User: The target is a polyketide cyclase / dehydrase and lipid transport protein from Sphingomonadaceae.

Target sequence: MPAIKKHAQATINRSADDIWARIGNFADISWIPGTEPQNCTMNGNLRSVTKDAWSFNLVQRLTEHDDKRHTYSYDLPEPISFESIAGPGKIVHVLNGTLTVTPTGESQSHVTWDLEAEDFIAGGAFVEYQLALDTVKAELEG

Starting minibinder: MSRRRRVHIVVPINPAKAEERISLLRRYHEALGVGTMRLELDDDNRLHIYVEYESEEDLLELQLAIFSYMYIDDA

The predicted pose of the binder on its target:
């Protein structure tokens, strides 16, 4: 299946450094709704995420991390079978992400989260990404 | 009216996080915009999810959302 690109975004009325302090650690997904720290472990540049409904680990590889530019990117080190939750033939070969914070003013920044993923998961992953950005916006601006 | 299909899914839910998780699932379903979904929490901390849908593609998206992203700590 060809990969689909999605683009989540939010404008947050905080400095890029303040936003990055919350979201810029690949190993810390606690800012994403529905996640807990105990569900995420690191081995080098590999992040392993588990969920109770899964018979597999979602392993993602950090490919770029630049704290000065406020960006990180990740991909899949190997394909992941989603067949246990999505049915026969549902193998994810592509799940790429890039999270970036770009200052737009002294106390305002634009956050983008670019996704490239298999068609069958791209829509759901985009919704999760957008909900996460909306949630962290509310958290930081509250 | 198009022919509707139905599925009833029951999942355990952490009672300390039930309100948050149900709200997130509702927001997720609203953003997906497919089918209908009714949620009921029972006295045994199980979430009953009643889905009406028209296509297998719609069900797949709902299943992925329900089982992939919403129940991280239901051990």
């Amino acid at each position: 299946m060809p990969a689909i690109k999605k683009h989540a975004q939010a404008t947050i009325n905080r400095s890029a450094d303040d936003i990055w302090a919350r979201i810029g650690n690949f190993a810390d997904i606690s800012w994403i709704p529905g996640t807990e720290p105990q569900n995420c472990t690191m081995n080098g540049n590999l992040r392993s995420v588990t969920k109770d409904a899964w018979s597999f680990n979602l392993v993602q590889r950090l490919t770029e991390h630049d704290d000065k530019r406020h960006t990180y990117s990740y991909d899949l080190p190997e394909p992941i079978s989603f067949e246990s939750i999505a049915g026969p033939g549902k193998i994810v070969h592509v799940l790429n992400g890039t999270l970036t914070v770009t200052p737009t003013g002294e106390s305002q920044s634009h956050v983008t989260w670019d996704l490239e993923a298999e068609d069958f998961i791209a829509g759901g992953a985009f919704v999760e990404y957008q909900l996460a950005l909306d949630t962290v916006k509310a958290e930081l601006e509250g | 009216m198009s022919r509707r299909r139905r599925v009833h899914i029951v999942v355990p839910i952490n009672p300390a996080k039930a309100e948050e998780r149900i709200s997130l699932l509702r927001r997720y379903h609203e953003a997906l915009g497919v089918g209908t979904m009714r949620l009921e929490l029972d006295d045994d901390n199980r979430l009953h999810i009643y889905v009406e849908y028209e296509s297998e593609e719609d069900l797949l998206e709902l299943q992925l959302a329900i089982f992939s992203y919403m129940y991280i700590d239901d051990a």

Expert: All structures and changes in binding described here are predicted, not measured.

User: Is changing the binder's Ser68 to Glu and Asp74 to Glu a gain or a loss for binding?

Expert: A predicted loss. Position 68 lies in helix 2 and position 74 in the tail loop. Neither this variant nor the start docks reliably, so contacts offer no explanation. The start remains the working design.

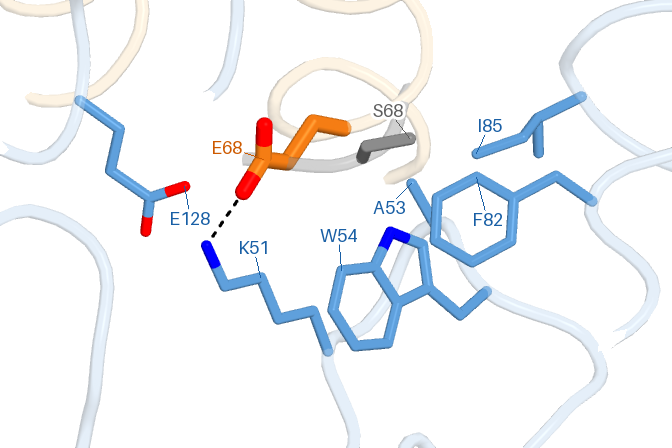
Ser68 to Glu, with the old side chain gray, the new one orange, and target residues including Lys51, Trp54 and Glu128 blue. The close-ups each come from a single predicted structure, whose polar contacts are dashed; the discussion ignores those that don't recur across predictions.

User: Does a variant with Leu24 to Tyr, Arg27 to Trp, Leu32 to Asn and Ile72 to Leu bind better or worse?

Expert: Worse; predicted binding drops. With three changes in helix 1 and one in the tail, the binder still has no dependable placement to interpret.

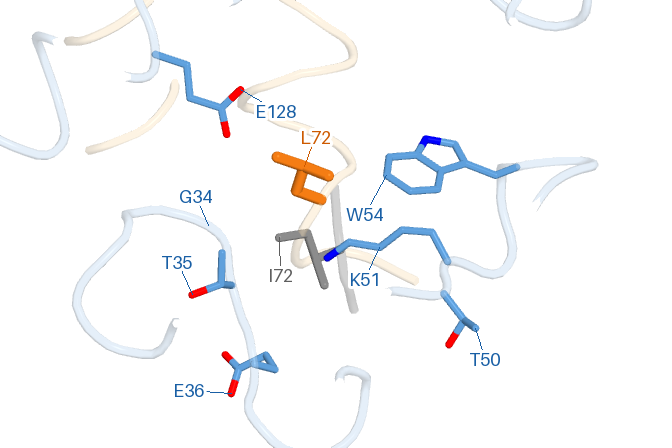
Ile72 to Leu, with target Gly34, Glu36, Lys51 and Trp54.

User: With Lys17 to Tyr, Tyr28 to Leu, Asp74 to Lys and Ala75 to His, does it bind less or more avidly?

Expert: Less avidly, as modelled. Position 28 is in helix 1 and the others are in loops. The docking stays uncertain, leaving the cause unknown.

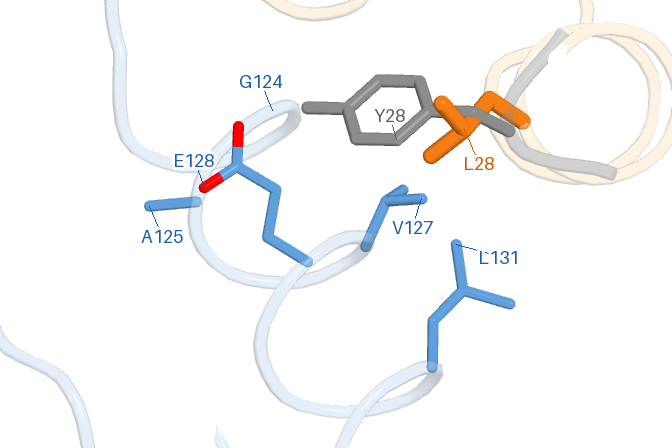
Tyr28 to Leu, with target Gly124, Val127, Glu128 and Leu131.

User: Do Glu61 to Asn and Gln63 to Lys improve binding, or are they a liability?

Expert: They improve predicted binding greatly, and this becomes the working design. The binder now takes a well-defined position. On helix 2, Lys63 lies against target Ile85 and hydrogen bonds to its backbone, while Asn61 grazes target Phe120, Gly123 and Gly124. Removing an acid and adding a base may suit a site bearing several acidic residues, but neither change can be credited alone.

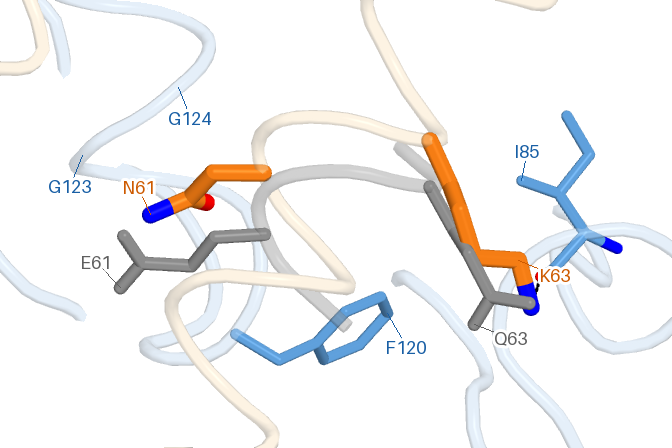
Glu61 to Asn and Gln63 to Lys, with target Ile85, Phe120, Gly123 and Gly124.

User: Is the effect of Tyr28 to Asn and Asp74 to Leu on affinity positive, negative or null?

Expert: Strongly negative in the prediction. In the working design, Tyr28 rests on target Gly124, Val127, Glu128 and Leu131 and hydrogen bonds to the Gly124 backbone, whereas the binder's Asp74 has no lasting contact. The variant no longer docks reliably, and losing the ring is the likelier cause.

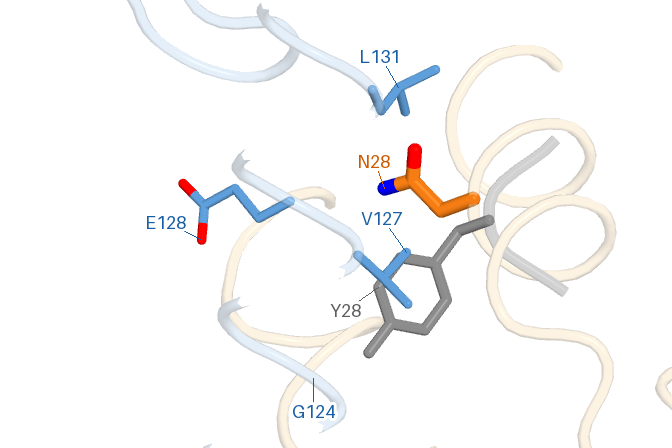
Tyr28 to Asn, with target Gly124, Val127, Glu128 and Leu131.

User: Are Tyr28 to Val and Asn61 to Gln a gain or a loss?

Expert: A computed loss. Val28 only brushes target Val127 and Leu131, probably being too short to replace the ring. Gln61 gains a hydrogen bond to the target's Phe120 backbone, but the binder's Arg27 and Lys63 lose theirs to target Thr135 and Ile85.

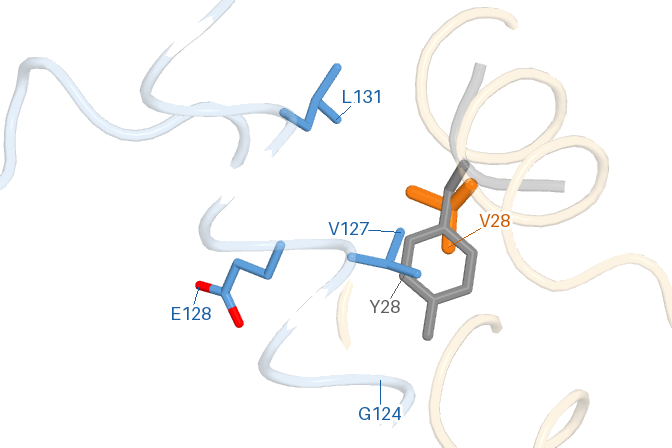
Tyr28 to Val, with target Gly124, Val127, Glu128 and Leu131.

User: I'm deciding whether to order Asn61 to Tyr with Tyr69 to Leu. Does it bind better or worse?

Expert: Far worse, by prediction. The working design's Tyr69, on helix 2, lightly touches target Pro33, Gly34, Glu128 and Leu131; the variant cannot be placed with confidence. A ring at 61 may crowd the target helix at Gly123 and Gly124, though losing the ring at 69 could also be responsible.

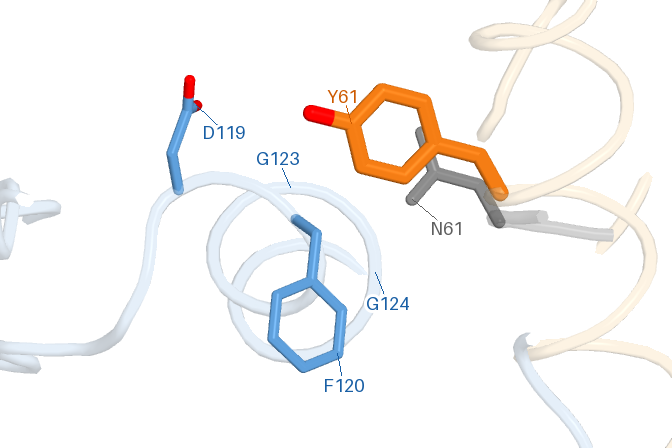
Asn61 to Tyr, with target Asp119, Phe120, Gly123 and Gly124.

User: With Pro12 to Ser, Ile13 to Val, Ala65 to Gly and Ile72 to Tyr, does it bind less or more avidly?

Expert: More avidly, as modelled, so all four join the working design. Positions 12 and 13, where strand 1 ends, make no persistent target contact. Tyr72 only skims target Asp52, giving up Ile72's backbone hydrogen bond. Position 65 grazes target Glu128 either way, but removing its methyl may help the binder's Ser68 form a new hydrogen bond there.

An unfavorable approach between binder Glu20 and target Glu36 also disappears, although the binder's Arg27 and Tyr28 lose hydrogen bonds. Which change matters is unresolved.

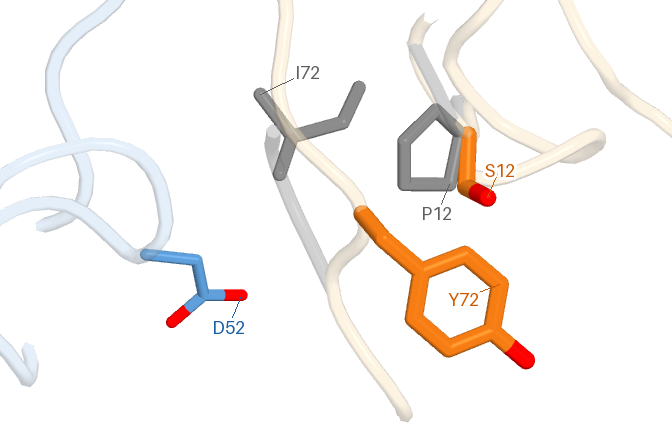
Ile72 to Tyr and Pro12 to Ser, with target Asp52 and the old binder laid onto the new pose.

User: Do Tyr28 to Phe and Lys63 to Asn improve binding, or are they a liability?

Expert: They are a predicted liability. Phe28 keeps the ring's contacts and adds target Leu131. Asn63 keeps the hydrogen bond to target Ile85 but no longer lies against it, so lysine's long carbon chain may matter. The missing hydroxyl at 28 or a shift in the binder's Leu64 contacts could also contribute.

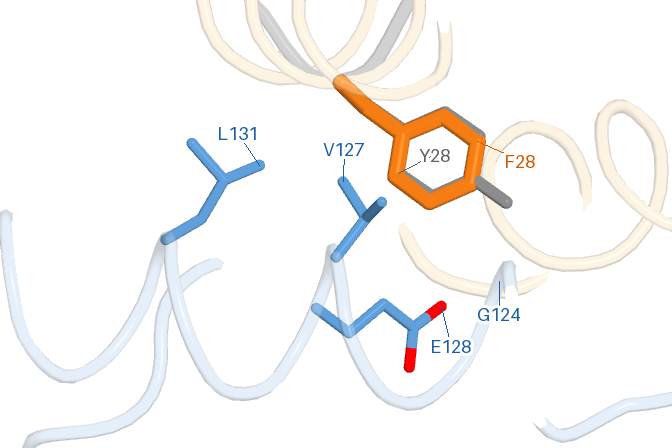
Tyr28 to Phe, with target Gly124, Val127, Glu128 and Leu131.

User: Is the effect of Leu32 to Met, Leu60 to Val, Met70 to Phe and Tyr71 to Phe positive, negative or null?

Expert: About null for computed affinity, so the working design stands. Met32 settles against target Val127, while the shorter Val60 keeps target Ala86 but loses Phe120. In the tail, position 70 still just grazes target Ala53, and Phe71 trades target Asp52 for Gly34, Asn39 and Lys51. Gains and losses may cancel.

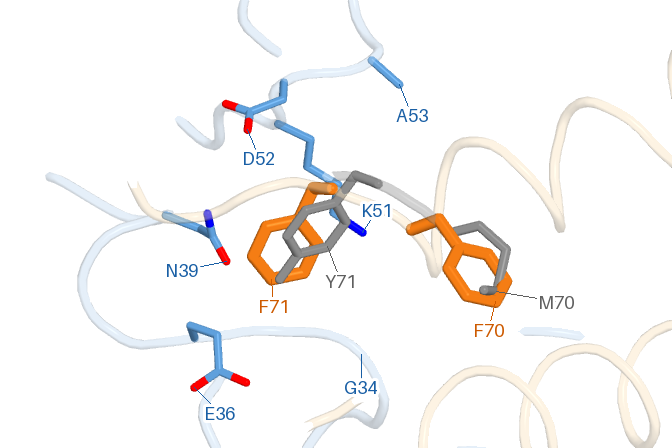
Tyr71 to Phe and Met70 to Phe, with target Gly34, Asn39, Lys51, Asp52 and Ala53.

User: Are Leu60 to Ile and Tyr71 to Gly a gain or a loss?

Expert: A predicted gain, and both enter the working design. Ile60, on helix 2, retains leucine's contacts with target Ala86 and Phe120, while Gly71 gives up target Asp52. The benefit may be indirect: the binder's Leu64 moves from target Phe82 and Ile121 to Gly124 and Glu128, and its Tyr69 settles against target Leu131.

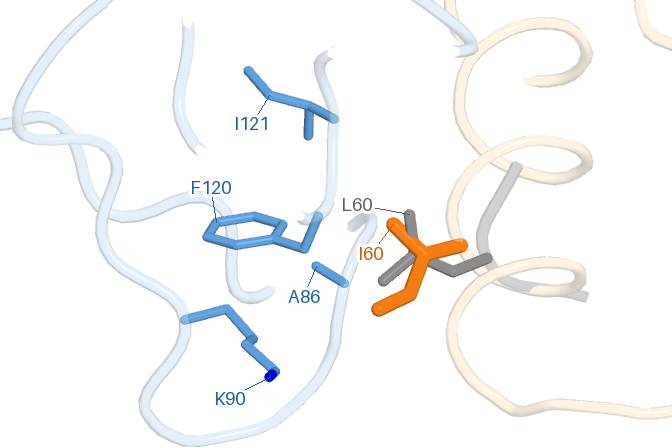
Leu60 to Ile, with target Ala86, Lys90, Phe120 and Ile121.

User: Does a variant with Tyr28 to Arg, Ala31 to Phe, Ile60 to Trp and Phe67 to Ile bind better or worse?

Expert: Worse; predicted binding drops sharply. Arg28 replaces ring packing with a salt bridge to target Glu128. Phe31 and Trp60 each touch more of the target, but Ile67 lacks Phe67's backbone hydrogen bond to target Trp54. The binder's Lys63 loses its hydrogen bond too, and Leu64 leaves target Gly124 and Glu128. The added bulk may unseat helix 2, though no single change is isolated.

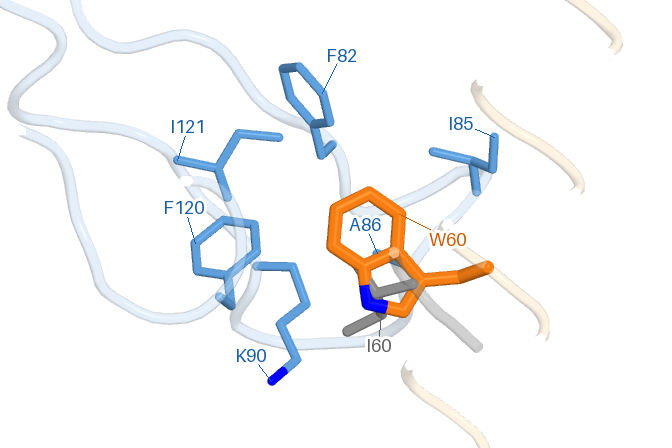
Ile60 to Trp, with target Phe82, Ala86, Phe120 and Ile121.

User: With Leu32 to Glu and Tyr69 to Leu, does it bind less or more avidly?

Expert: Much less avidly, as computed. Leu32 sits against target Val127, which Glu32 hardly reaches. Tyr69 spans target Pro33, Glu128 and Leu131, of which Leu69 keeps only Pro33. A charge beside nonpolar valine and the loss of a broad ring are both plausible costs.

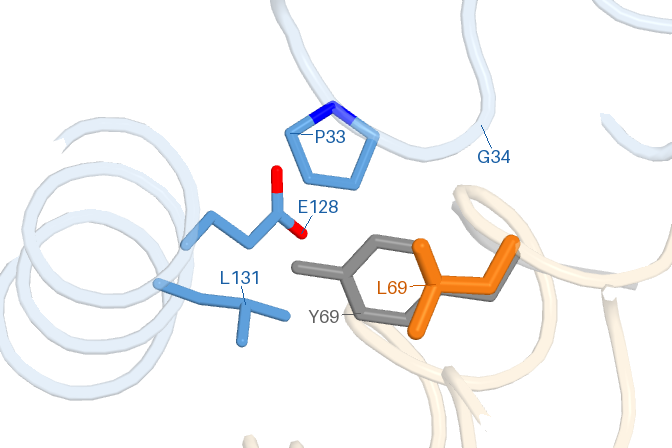
Tyr69 to Leu, with target Pro33, Gly34, Glu128 and Leu131.

User: Do Phe67 to Tyr and Tyr72 to Ile improve binding, or are they a liability?

Expert: Neither; they are predicted to be about neutral and are not kept. Like phenylalanine, Tyr67 rests on target Ala53 and Ile85 and bonds through its backbone to target Trp54, so the hydroxyl seems to add little. Ile72 regains a backbone hydrogen bond to target Asp52 without evident benefit.

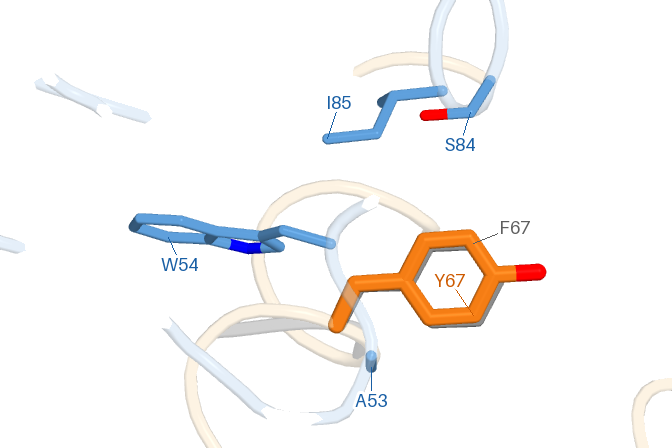
Phe67 to Tyr, with target Ala53, Trp54, Ser84 and Ile85.

User: Is the effect of Glu57 to Leu and Tyr69 to Lys positive, negative or null?

Expert: Negative for modelled affinity. Leu57, on helix 2, turns a glancing contact with target Phe120 into packing, and Lys69 forms a salt bridge with target Glu128. However, the ring's contacts with target Pro33 and Leu131 go, and the binder's Leu64 slips back to target Phe82 and Ile121. The charge pair seems a poor substitute for the ring.

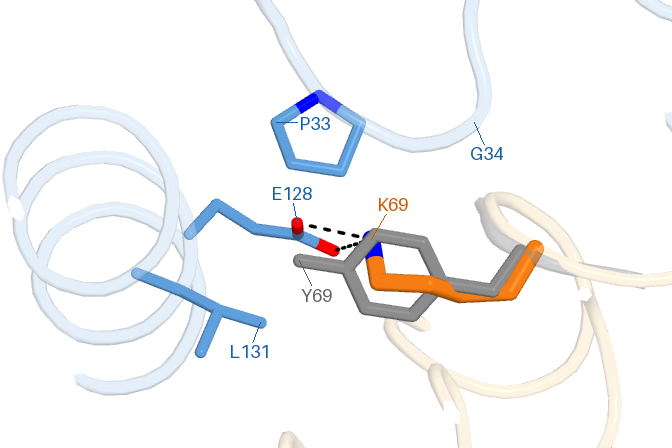
Tyr69 to Lys, with target Pro33, Gly34, Glu128 and Leu131.

User: Are Lys63 to Ala and Gly65 to Asp a gain or a loss?

Expert: A large predicted loss, with no trustworthy docking left. Alanine cannot make lysine's side-chain hydrogen bond to target Ile85, and Asp65 would put an acid beside target Glu128. Either could explain it.

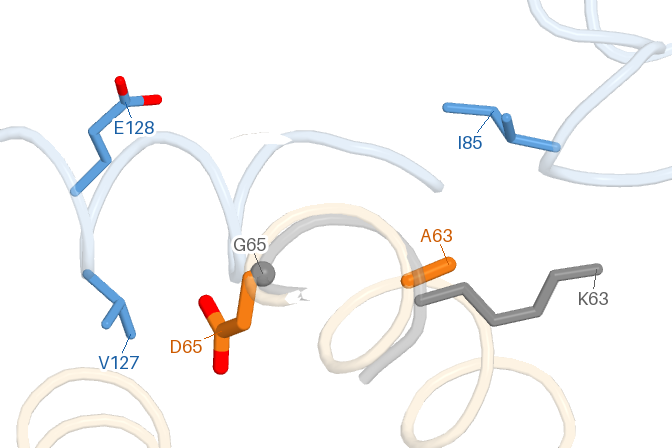
Lys63 to Ala and Gly65 to Asp, with target Ile85, Val127 and Glu128.

User: I'm considering Phe67 to Leu with Tyr72 to Val. Does it bind better or worse?

Expert: Neither; expected binding is about the same, and the working design stands. Leu67 preserves the contacts with target Ala53, Trp54 and Ile85, suggesting that a ring is unnecessary here. Val72 meets target Asp52 more closely than tyrosine, to no clear advantage.

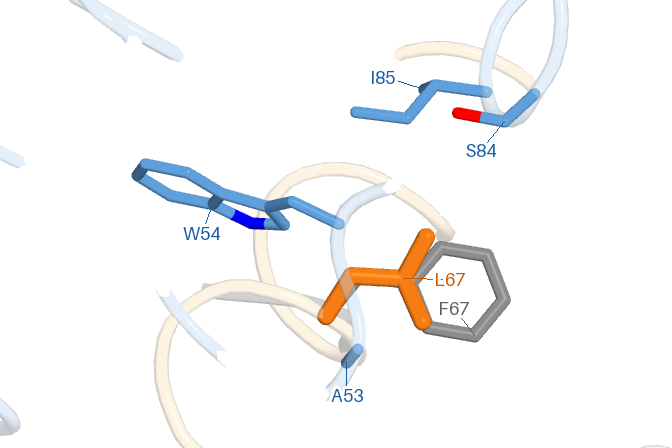
Phe67 to Leu, with target Ala53, Trp54, Ser84 and Ile85.

User: With Tyr28 to Leu and Asp73 to Pro, does it bind less or more avidly?

Expert: Less avidly, by prediction. Leu28 meets target Leu131 instead of Gly124, Val127 and Glu128. In the tail, Pro73 removes a like charge near target Asp52 but also loses the backbone hydrogen bond to it, perhaps because proline has no amide hydrogen. Either change may carry the cost.

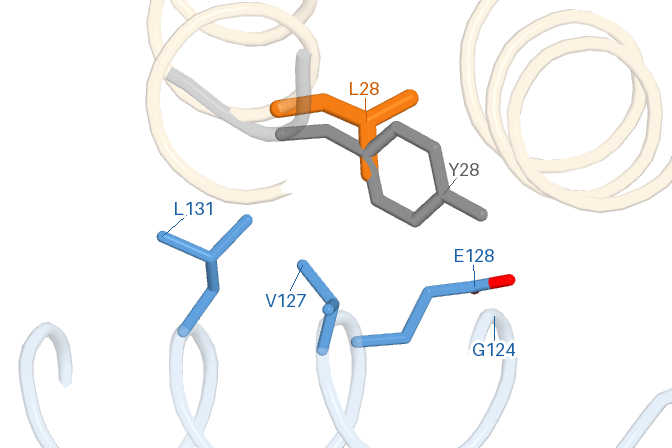
Tyr28 to Leu, with target Gly124, Val127, Glu128 and Leu131.

User: Which design is best overall?

Expert: The working design carrying Pro12 to Ser, Ile13 to Val, Leu60 to Ile, Glu61 to Asn, Gln63 to Lys, Ala65 to Gly, Tyr71 to Gly and Ile72 to Tyr. It is predicted to bind far better than the start, with a confidently modelled interface.

Final sequence: MSRRRRVHIVVSVNPAKAEERISLLRRYHEALGVGTMRLELDDDNRLHIYVEYESEEDLINLKLGIFSYMGYDDA

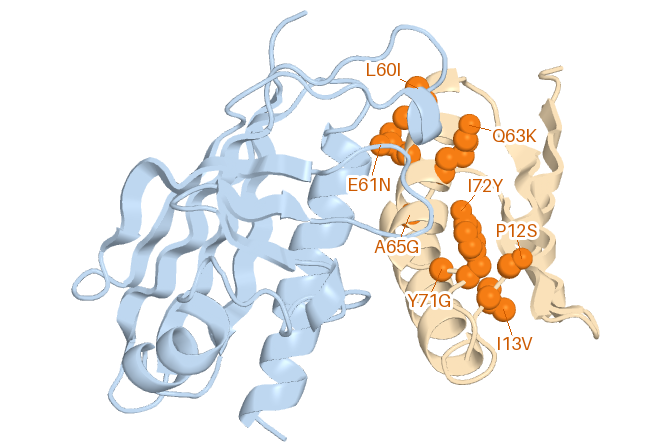
The final complex, with the target pale blue, the binder pale orange and side chains that differ from the start as orange spheres.

User: What does this target want from a binder?

Expert: The predictions favor two helices with broad nonpolar contacts, supported by hydrogen bonds to the target's backbone. Since every variant combines changes, preferences at single positions are inferences.

On helix 2, they favor a medium hydrophobic residue at 60 against target Ala86 and Phe120, a compact Asn61 bonding to target Gly124, and a long Lys63 along target Ile85. Leu64, a tiny Gly65 and a hydrogen-bonding Ser68 gather around target Glu128. Position 67 accepts Phe, Tyr or Leu, while 69 favors tyrosine spanning target Pro33, Glu128 and Leu131.

On helix 1, they favor Tyr28 across target Gly124, Val127 and Glu128, with Leu or Met at 32. The binder's Lys17 and Arg21 form salt bridges with target Glu36, Leu24 and Arg27 meet target Pro33 and Leu131, and Asp73's backbone bonds to target Asp52, though their separate worth is untested.

The predictions argue against replacing Tyr28, Lys63 or Tyr69, adding large rings at 60 or 61, and placing acids at 32, 61 or 65. Even a new salt bridge to target Glu128 does not appear to repay the loss of a tyrosine's packing.